# An antibody Fv against a DUF4375 protein

The starting design is an antibody Fv that sits on a largely helical face of a DUF4375 domain-containing protein from the Telluria group. Every structure and binding effect described here is computed, not measured.

Target: MPRYSDHYLAQLLAQRDYLALVDLQGVASGWEGFDKNLPSFGWPCPIFVVFELVTWLAQADRSGVWTYYEATPVARSDCVLTTLDSLGAVEFHQQYARGKERWQNYEESEKLDKWIRENEQTLIDWAFTVLIDHPAELASVCD

Starting design: VH: EVQLQESGTELVKPGASVKISCKASGYAFTWYAMHWVKQRPEQGLEWIGYIGPGSGSTKYNEKFKVKATLTADQSSSTAYMQLNSLTSEDSAVYFCKRLGHASGSMDYWGQGTTLTVSS VL: DIELTQSPSSLSASLGGKVTITCKASQDVVKPLGWYQHKPGKGPRLLIHYASNLAPGIPSRFRGSGSGRDYSFSISNLEGGDIATYYCLQSLFGLTFGGGTKLEIK

The two are predicted to dock like this:
Amino acid sequence: MPRYSDHYLAQLLAQRDYLALVDLQGVASGWEGFDKNLPSFGWPCPIFVVFELVTWLAQADRSGVWTYYEATPVARSDCVLTTLDSLGAVEFHQQYARGKERWQNYEESEKLDKWIRENEQTLIDWAFTVLIDHPAELASVCD
Amino acid sequence: EVQLQESGTELVKPGASVKISCKASGYAFTWYAMHWVKQRPEQGLEWIGYIGPGSGSTKYNEKFKVKATLTADQSSSTAYMQLNSLTSEDSAVYFCKRLGHASGSMDYWGQGTTLTVSS
Amino acid sequence: DIELTQSPSSLSASLGGKVTITCKASQDVVKPLGWYQHKPGKGPRLLIHYASNLAPGIPSRFRGSGSGRDYSFSISNLEGGDIATYYCLQSLFGLTFGGGTKLEIK
């Protein structure tokens, strides 16, 4: 029996907002296979970059995006960049990469925080597009 | 680029089983579910099920739940569909299919495998 | 489970004309429907995704619209190459095809 139904997932996808992404991140983080894939942060499919985006957005809002990079292992942020590249997310890739390179510089971190605030809805819309294009993969983390 | 290459045409007797393959190339095989679709001229297109090659998770159309078994081999990037207890109703063209994504990707289909169950 | 009711099941039209095909879902769909062209001996060809977006390489005489439960698809300036069967598709958590529309051009 899956922990969550396709119907429940469809309701969250229809809600299509930041809070729905947080709930979907919680679904994925409870998946038994999550820890088995974590050492490389080698996600079995691209939907996990959406859940990393949720964390990135939350840290930028709460404490500034520099706190995200300080807490994020290099292997994880490398995986994010590889995944964004594979998905063709050019602008998100560029901004994430700049933050990864420059987060210790205060002015650069503030510039990225501003960009994130100005582009949050675009990123959320993009995230849902990724999820609805990978529905079987999303359902699989409900096992 | 992305290609899905199916196994060749099959002629089989009623009651037998057949295993159709779909070899994927040009993308990260475990990142995308592989769907299977049955096509008959008078019945149109019917979804059989999918397999997530990384997770092994499957979902079946209830109509095909006993008829079909979906598997995948990550090392060869090949998805398989086994059809059991064949009857003339199983004569059809079978497609493997991967979904596209919003970043301008194409929708991807195998070339089709024609199965004929001879009476 | 979502059912798609596609209408009409067959259609006859003239070269240069316009046809419209509809697809009604049994409930609101989260992922807007796609539209496919299928010709014998070939795999189905994606024409429209997300209800209204042209797939790469598809001419603008193909159009789609709709949301919720009600979707439509049209072909303008019909050409002989448009003789095919057309399907709507929902693709969230499995696939559901409409019953298909056979297009003939007289």

The prefixes H: and L: mark the binder's heavy and light chains, and unprefixed residues are the target's. Numbering runs sequentially along each chain and follows no antibody scheme.

The loops gather around Ile132 to Glu137. The backbones of H:Ala33 and H:Ala102 hydrogen-bond to Glu137 and Asp133, respectively. On one side, H:Trp31 rests against Cys45, Pro46 and Thr83. On the other, L:Val30 and L:Phe93 cover the helix bearing Ala10 and Leu13, while H:Lys59 forms a salt bridge with Asp6.

## The surface around Glu137

Round 1 swaps H:Gly52 to Val and H:Ser55 to Asn, giving a better predicted binder. Glycine makes no lasting contact, whereas valine nestles against Trp43, Ala136, Glu137 and Ser140. Serine only grazes Ser140, but asparagine hydrogen-bonds to it and reaches the target's Trp31 and Trp43. Filling this space apparently outweighs some light-chain contact lost at Ile132. Both swaps are kept.

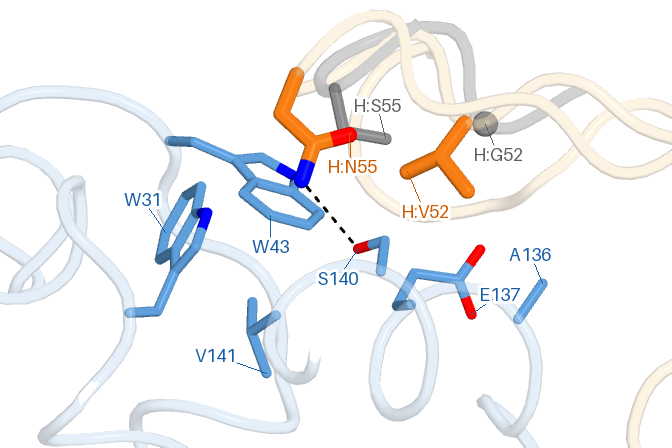
H:Gly52 to Val and H:Ser55 to Asn near Trp43, Glu137 and Ser140, with old side chains gray, new ones orange and target residues blue. Only one of the repeated predictions is pictured each time, with dashes for its possible hydrogen bonds; the text counts only contacts that most of the models share.

Round 2 changes H:Val52 to Ile, H:Gly54 to Lys, H:Ser57 to Tyr and L:Phe93 to Leu. This is a poorer predicted binder than the best design so far. Phenylalanine spans Asp6, Leu9, Ala10, Leu13, Pro135 and Ala139, while leucine retains only Asp6. Isoleucine loses Trp43, and lysine finds no stable partner. The lost nonpolar packing may cost more than tyrosine gains at Ala139.

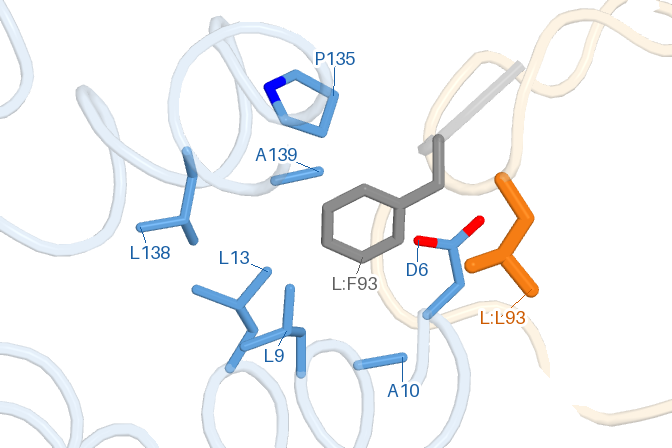
L:Phe93 to Leu beside Asp6, Leu9, Leu13 and Pro135.

With H:Thr30 to Asn and H:Tyr32 to Gln, round 3 yields a comparable predicted binder, and neither swap is kept. The backbone hydrogen bond from H:Thr30 to Trp43 disappears, and glutamine only skims His134, where the ring had rested. H:Trp31 exchanges Pro46, Thr83 and Ser86 for Val141. New contacts from H:Ala28 to Pro44 and from H:Asn55 to the Ser140 backbone may compensate.

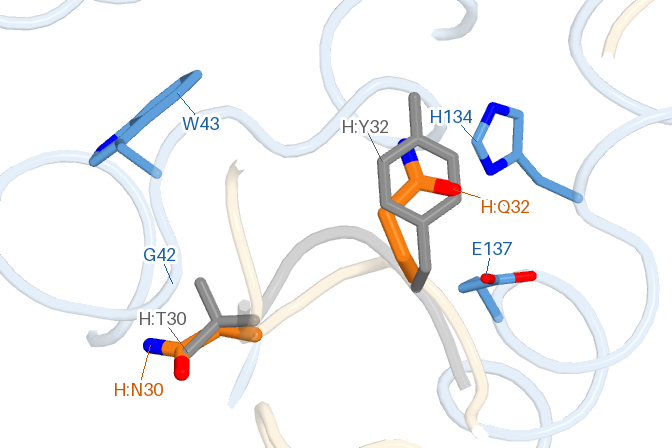
H:Tyr32 to Gln and H:Thr30 to Asn with Gly42, Trp43, His134 and Glu137.

Round 4 combines H:Tyr32 to Trp, H:Ala33 to Glu, H:Leu99 to Ile and H:Ala102 to Val. The result is a far poorer predicted binder, with no reliable placement on the target. The original residues meet His134, Glu137, Pro135 and Asp133, respectively. Added bulk, or a carboxylate beside Glu137, could disturb this central fit.

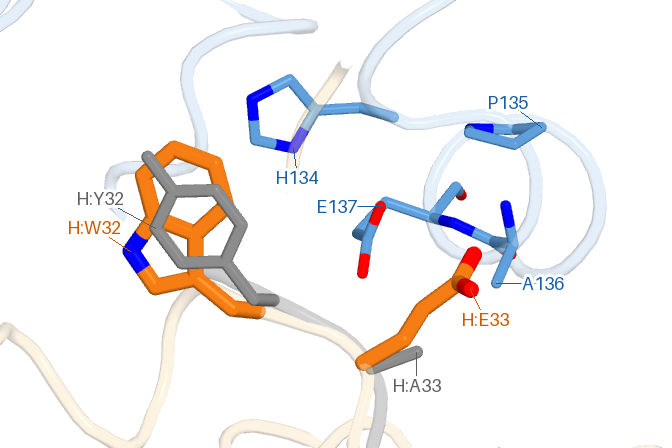
H:Tyr32 to Trp and H:Ala33 to Glu, overlaid on the earlier pose near His134 and Glu137.

## Ile132, Asp133 and the neighboring helices

Round 5 swaps H:His101 to Thr, H:Ser105 to Gly, L:Val30 to Ile and L:Pro32 to Val, and the design is a better predicted binder. L:Ile30 keeps Leu13 and Ala14 while trading Ala10 for Ile132. L:Val32 also reaches Ile132, where proline had no lasting contact. Threonine lies against Asp133 as histidine did, and H:Gly105 remains unengaged.

Aliphatic packing around Ile132 plausibly helps, although no swap is isolated and some contacts go, including the hydrogen bond from L:Tyr50 to Asp133. All four swaps carry forward.

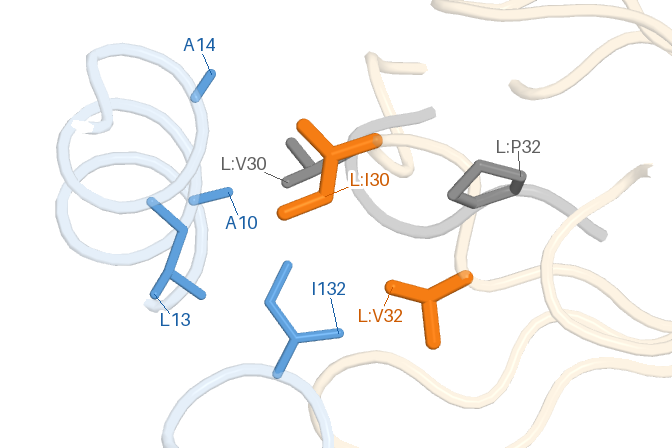
L:Val30 to Ile and L:Pro32 to Val with Ala10, Leu13, Ala14 and Ile132.

In round 6, H:Thr30 to Ser, H:Ser57 to Leu, H:Lys59 to Asn and H:Ala102 to Met make a much poorer predicted binder. Methionine keeps the backbone bond to Asp133 and reaches Thr129 and Ile132, but L:Ile30 loses Ile132. Leucine still meets Ser140. The bond to Trp43 vanishes, as does the Asp6 salt bridge, perhaps the costlier loss since neutral asparagine cannot balance that charge.

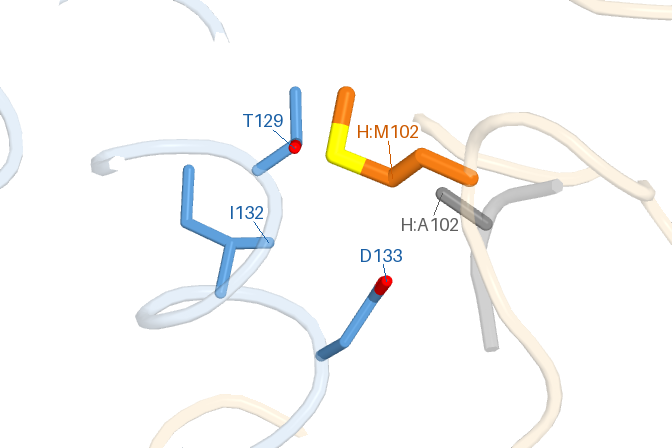
H:Ala102 to Met beside Thr129, Ile132 and Asp133.

Round 7 tries H:Tyr50 to Pro, H:Ser57 to Val, L:Ile30 to Lys and L:Val32 to Ile. It gives a far poorer predicted binder whose position is uncertain. Proline removes the ring that covers Ala136 and may distort the strand, while lysine brings charge toward nonpolar Leu13, Ala14 and Ile132. Either could be responsible.

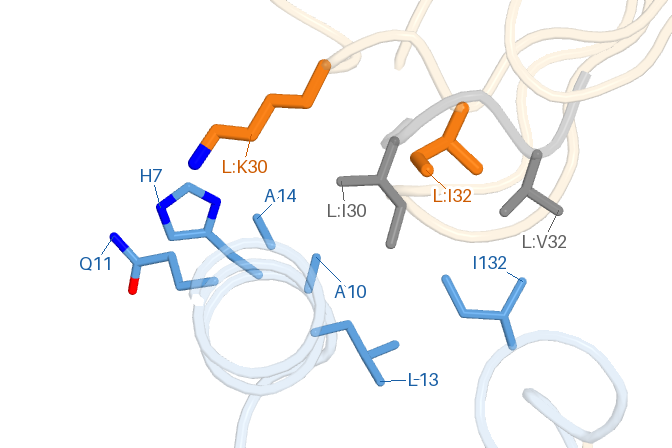
L:Ile30 to Lys and L:Val32 to Ile, overlaid on the earlier pose near Leu13, Ala14 and Ile132.

## Around Pro135 and Ala136

Round 8 pairs H:Tyr50 to Lys with L:Ser91 to Val, producing a much poorer predicted binder. In the best design so far, tyrosine lies on Ala136 and serine brushes Pro135. A flexible, charged chain may be a poor substitute for a flat ring there, but the variant has no dependable pose to confirm this.

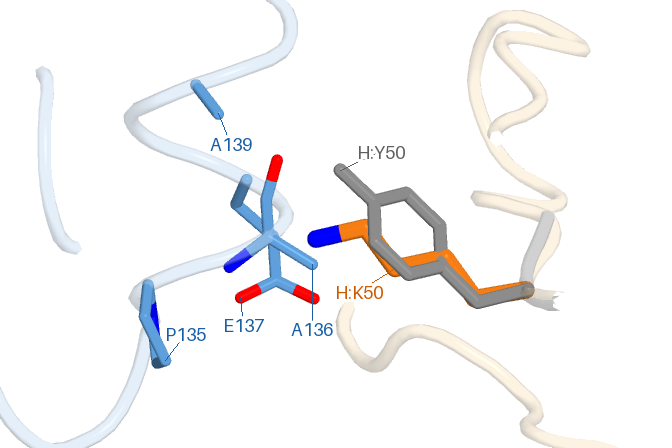
H:Tyr50 to Lys, overlaid on the earlier pose near Pro135, Ala136 and Glu137.

Round 9 brings H:Ser57 to Arg, L:Tyr50 to Phe, L:Ser91 to Arg and L:Leu92 to Gly. A far poorer predicted binder results. H:Ser57 had rested on Ser140, and the other three touched the target only lightly. Arginines may overfill spaces that suit serine, though with the complex unresolved, contacts cannot explain the drop.

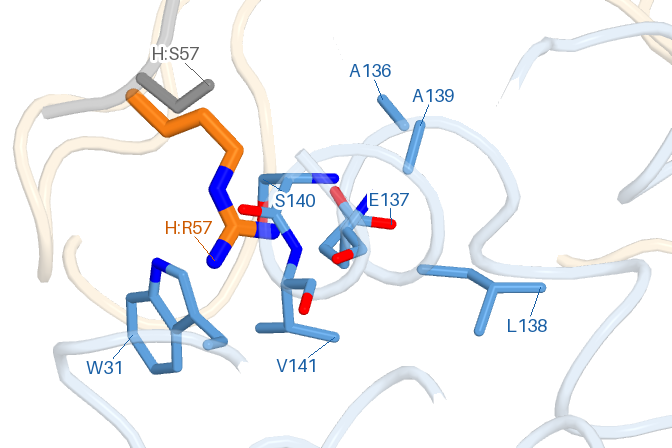
H:Ser57 to Arg, overlaid on the earlier pose near Ala139 and Ser140.

Changing H:Ala33 to Gln and L:Tyr50 to Asp in round 10 gives a much poorer predicted binder, without a trustworthy pose. Alanine's backbone bond to Glu137 may leave little room for a longer side chain. Aspartate replaces a ring that grazes Ile132 and might be repelled by neighboring Asp133.

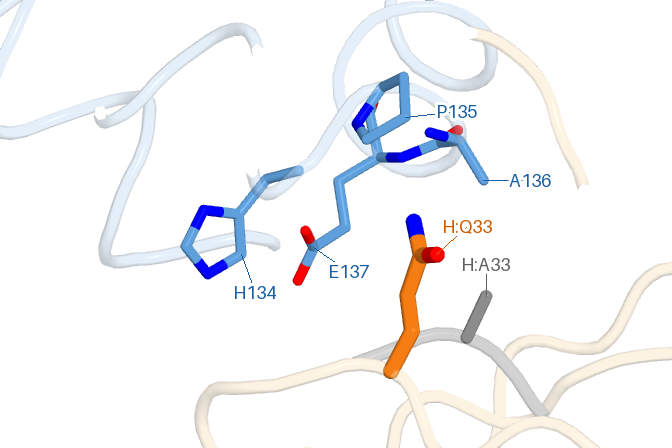
H:Ala33 to Gln with His134, Pro135, Ala136 and Glu137.

Round 11 swaps L:Val32 to Ile and L:Leu92 to Phe. The design is about as good a predicted binder as the best design so far, which stays in place. Isoleucine preserves the Ile132 contact, and phenylalanine turns a glancing approach into packing against Leu9, Ala10, Leu13 and Pro135. However, L:Ile30 trades Ala14 and Ile132 for Ala10, and H:Val52 loses Ser140, so gains and losses seem to cancel.

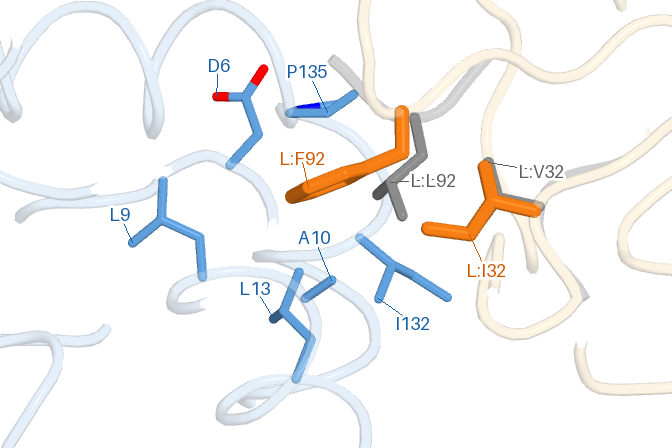
L:Leu92 to Phe and L:Val32 to Ile with Leu9, Leu13, Ile132 and Pro135.

## The flanks at Trp43 and Asp6

In round 12, H:Trp31 to Leu and H:Gly54 to Ile yield a far poorer predicted binder. Tryptophan spreads across Pro44, Pro46, Thr83, Ser86 and Leu87 and hydrogen-bonds to the Pro44 backbone. Leucine has neither that breadth nor a side-chain donor, which probably matters. The Fv shifts, leaving leucine against Val130 and His134 and isoleucine just brushing Thr129.

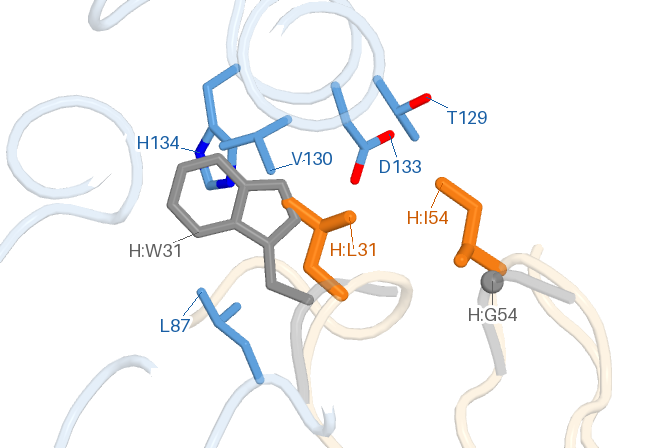
H:Trp31 to Leu and H:Gly54 to Ile near Thr129, Val130 and His134, with the old binder overlaid on the new pose.

Round 13 changes H:Lys59 to His and L:Ile30 to Trp, making a poorer predicted binder. Histidine, shorter and mostly neutral, loses the Asp6 salt bridge. Despite its size, tryptophan keeps only Ala14, giving up Leu13 and Ile132. L:Val32 also leaves Ile132, suggesting that this patch depends on shape as well as hydrophobicity.

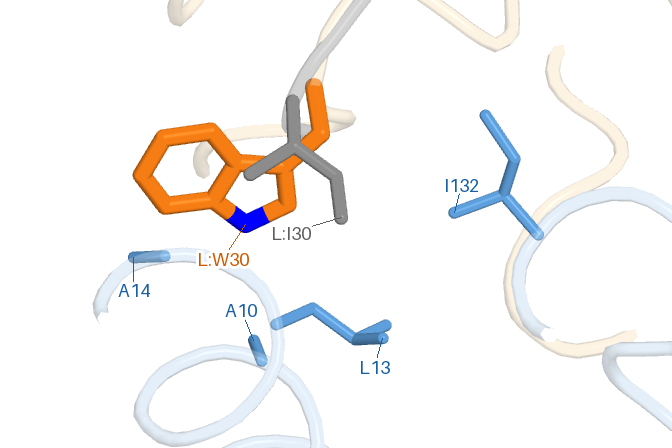
L:Ile30 to Trp beside Ala10, Leu13, Ala14 and Ile132.

Round 14 introduces H:Thr30 to Trp and H:Ala33 to Arg. This is a much poorer predicted binder, and it cannot be placed reliably. The original residues bond through their backbones to Trp43 and Glu137. Acidic, neutral and basic replacements for H:Ala33 have now all accompanied large losses, pointing to size more than charge, though none is tested alone.

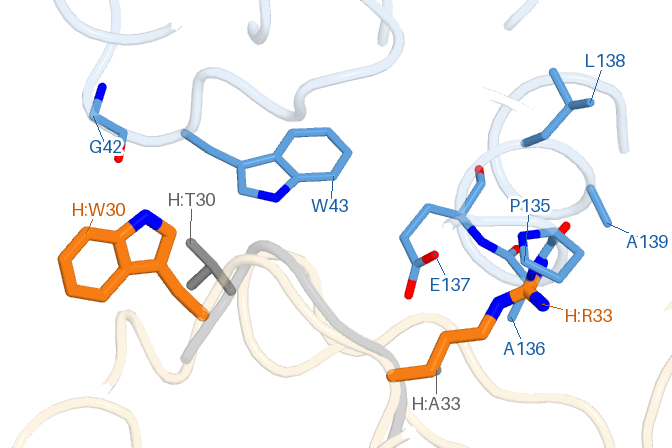
H:Ala33 to Arg and H:Thr30 to Trp, overlaid on the earlier pose near Trp43 and Glu137.

With H:Val52 to Met, H:Ser57 to Asp, H:Lys59 to Glu and L:Leu92 to Val, round 15 produces a far poorer predicted binder. No convincing pose emerges. Glutamate could turn attraction to Asp6 into repulsion, and aspartate adds further negative charge near an acidic surface. Methionine may also fit poorly where valine meets Ala136, Glu137 and Ser140.

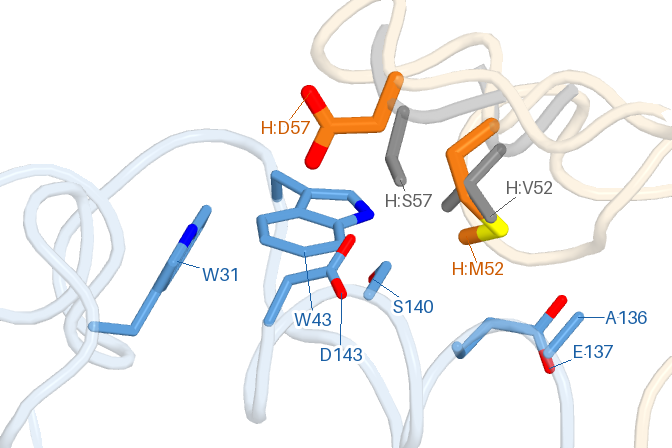
H:Val52 to Met and H:Ser57 to Asp, overlaid on the earlier pose near Glu137, Ser140 and Asp143.

Round 16 swaps H:Thr30 to Ser, H:Tyr50 to Phe, L:Ile30 to Pro and L:Phe93 to Tyr. The outcome is a much poorer predicted binder of uncertain orientation. Proline could reshape the loop facing Leu13 and Ile132. The aromatic swaps remove a hydroxyl near Ala136 and add one to the ring against Leu9 and Pro135, where burying it may be costly.

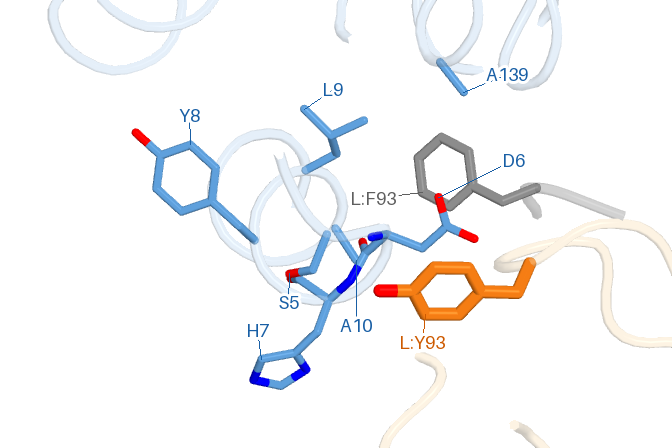
L:Phe93 to Tyr, overlaid on the earlier pose near Asp6, Leu9, Ala10 and Ala139.

Round 17 combines H:Trp31 to Phe, H:Asn55 to Ser, H:Ala102 to Ser and L:Val32 to Phe, giving a far poorer predicted binder with no settled pose. H:Phe31 cannot donate tryptophan's hydrogen bond to Pro44, and H:Ser55 restores a residue that scarcely reached Ser140. Crowding near Ile132 and Asp133 from the other swaps may contribute.

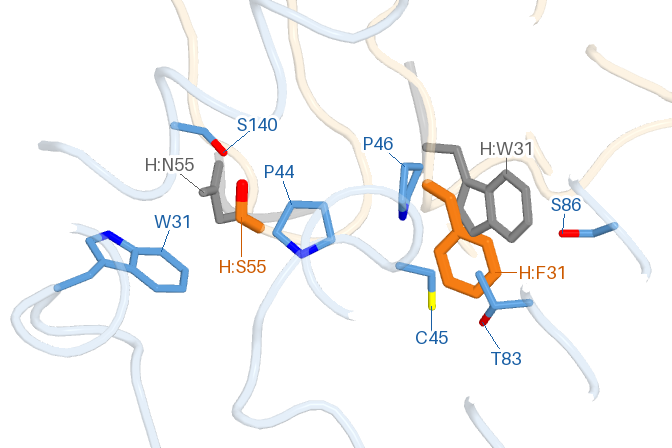
H:Trp31 to Phe and H:Asn55 to Ser with Pro44, Pro46, Thr83 and Ser140.

## The whole interface

The best design overall comes from round 5 and is a far better predicted binder than the start, with a confidently modelled interface. It carries H:Val52, H:Asn55, H:Thr101, H:Gly105, L:Ile30 and L:Val32.

Final design: VH: EVQLQESGTELVKPGASVKISCKASGYAFTWYAMHWVKQRPEQGLEWIGYIVPGNGSTKYNEKFKVKATLTADQSSSTAYMQLNSLTSEDSAVYFCKRLGTASGGMDYWGQGTTLTVSS VL: DIELTQSPSSLSASLGGKVTITCKASQDVIKVLGWYQHKPGKGPRLLIHYASNLAPGIPSRFRGSGSGRDYSFSISNLEGGDIATYYCLQSLFGLTFGGGTKLEIK

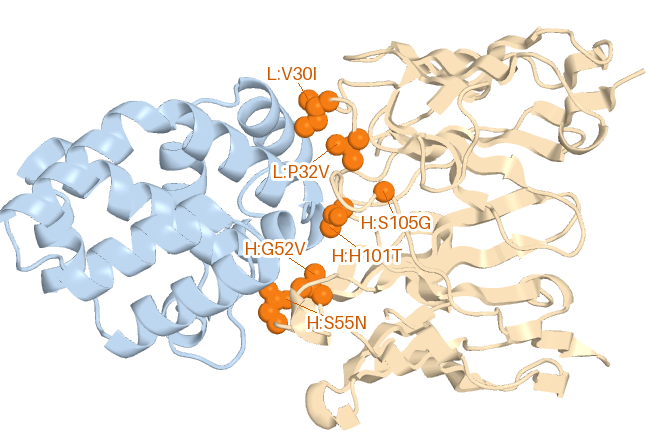
The final complex, with the target pale blue, the binder pale orange and side chains that differ from the start as orange spheres.

Because swaps always come in groups, the preference at each position is an inference. The predictions favor aromatic anchors: tryptophan at H:31 against Pro44 and Pro46, tyrosine at H:50 over Ala136, and phenylalanine at L:93 between Leu9 and Pro135. They also favor branched aliphatic side chains, at H:52 beside Ala136 and at L:30 and L:32 around Ile132. The preferred polar partners are asparagine at H:55 for Ser140 and lysine at H:59 for Asp6, with small alanines at H:33 and H:102, whose backbones meet Glu137 and Asp133.

The changes to avoid, by these predictions, are enlarging H:Ala33, shrinking the aromatic anchors, removing the positive charge opposite Asp6, and replacing L:Ile30 with a charged residue, a bulky ring or proline.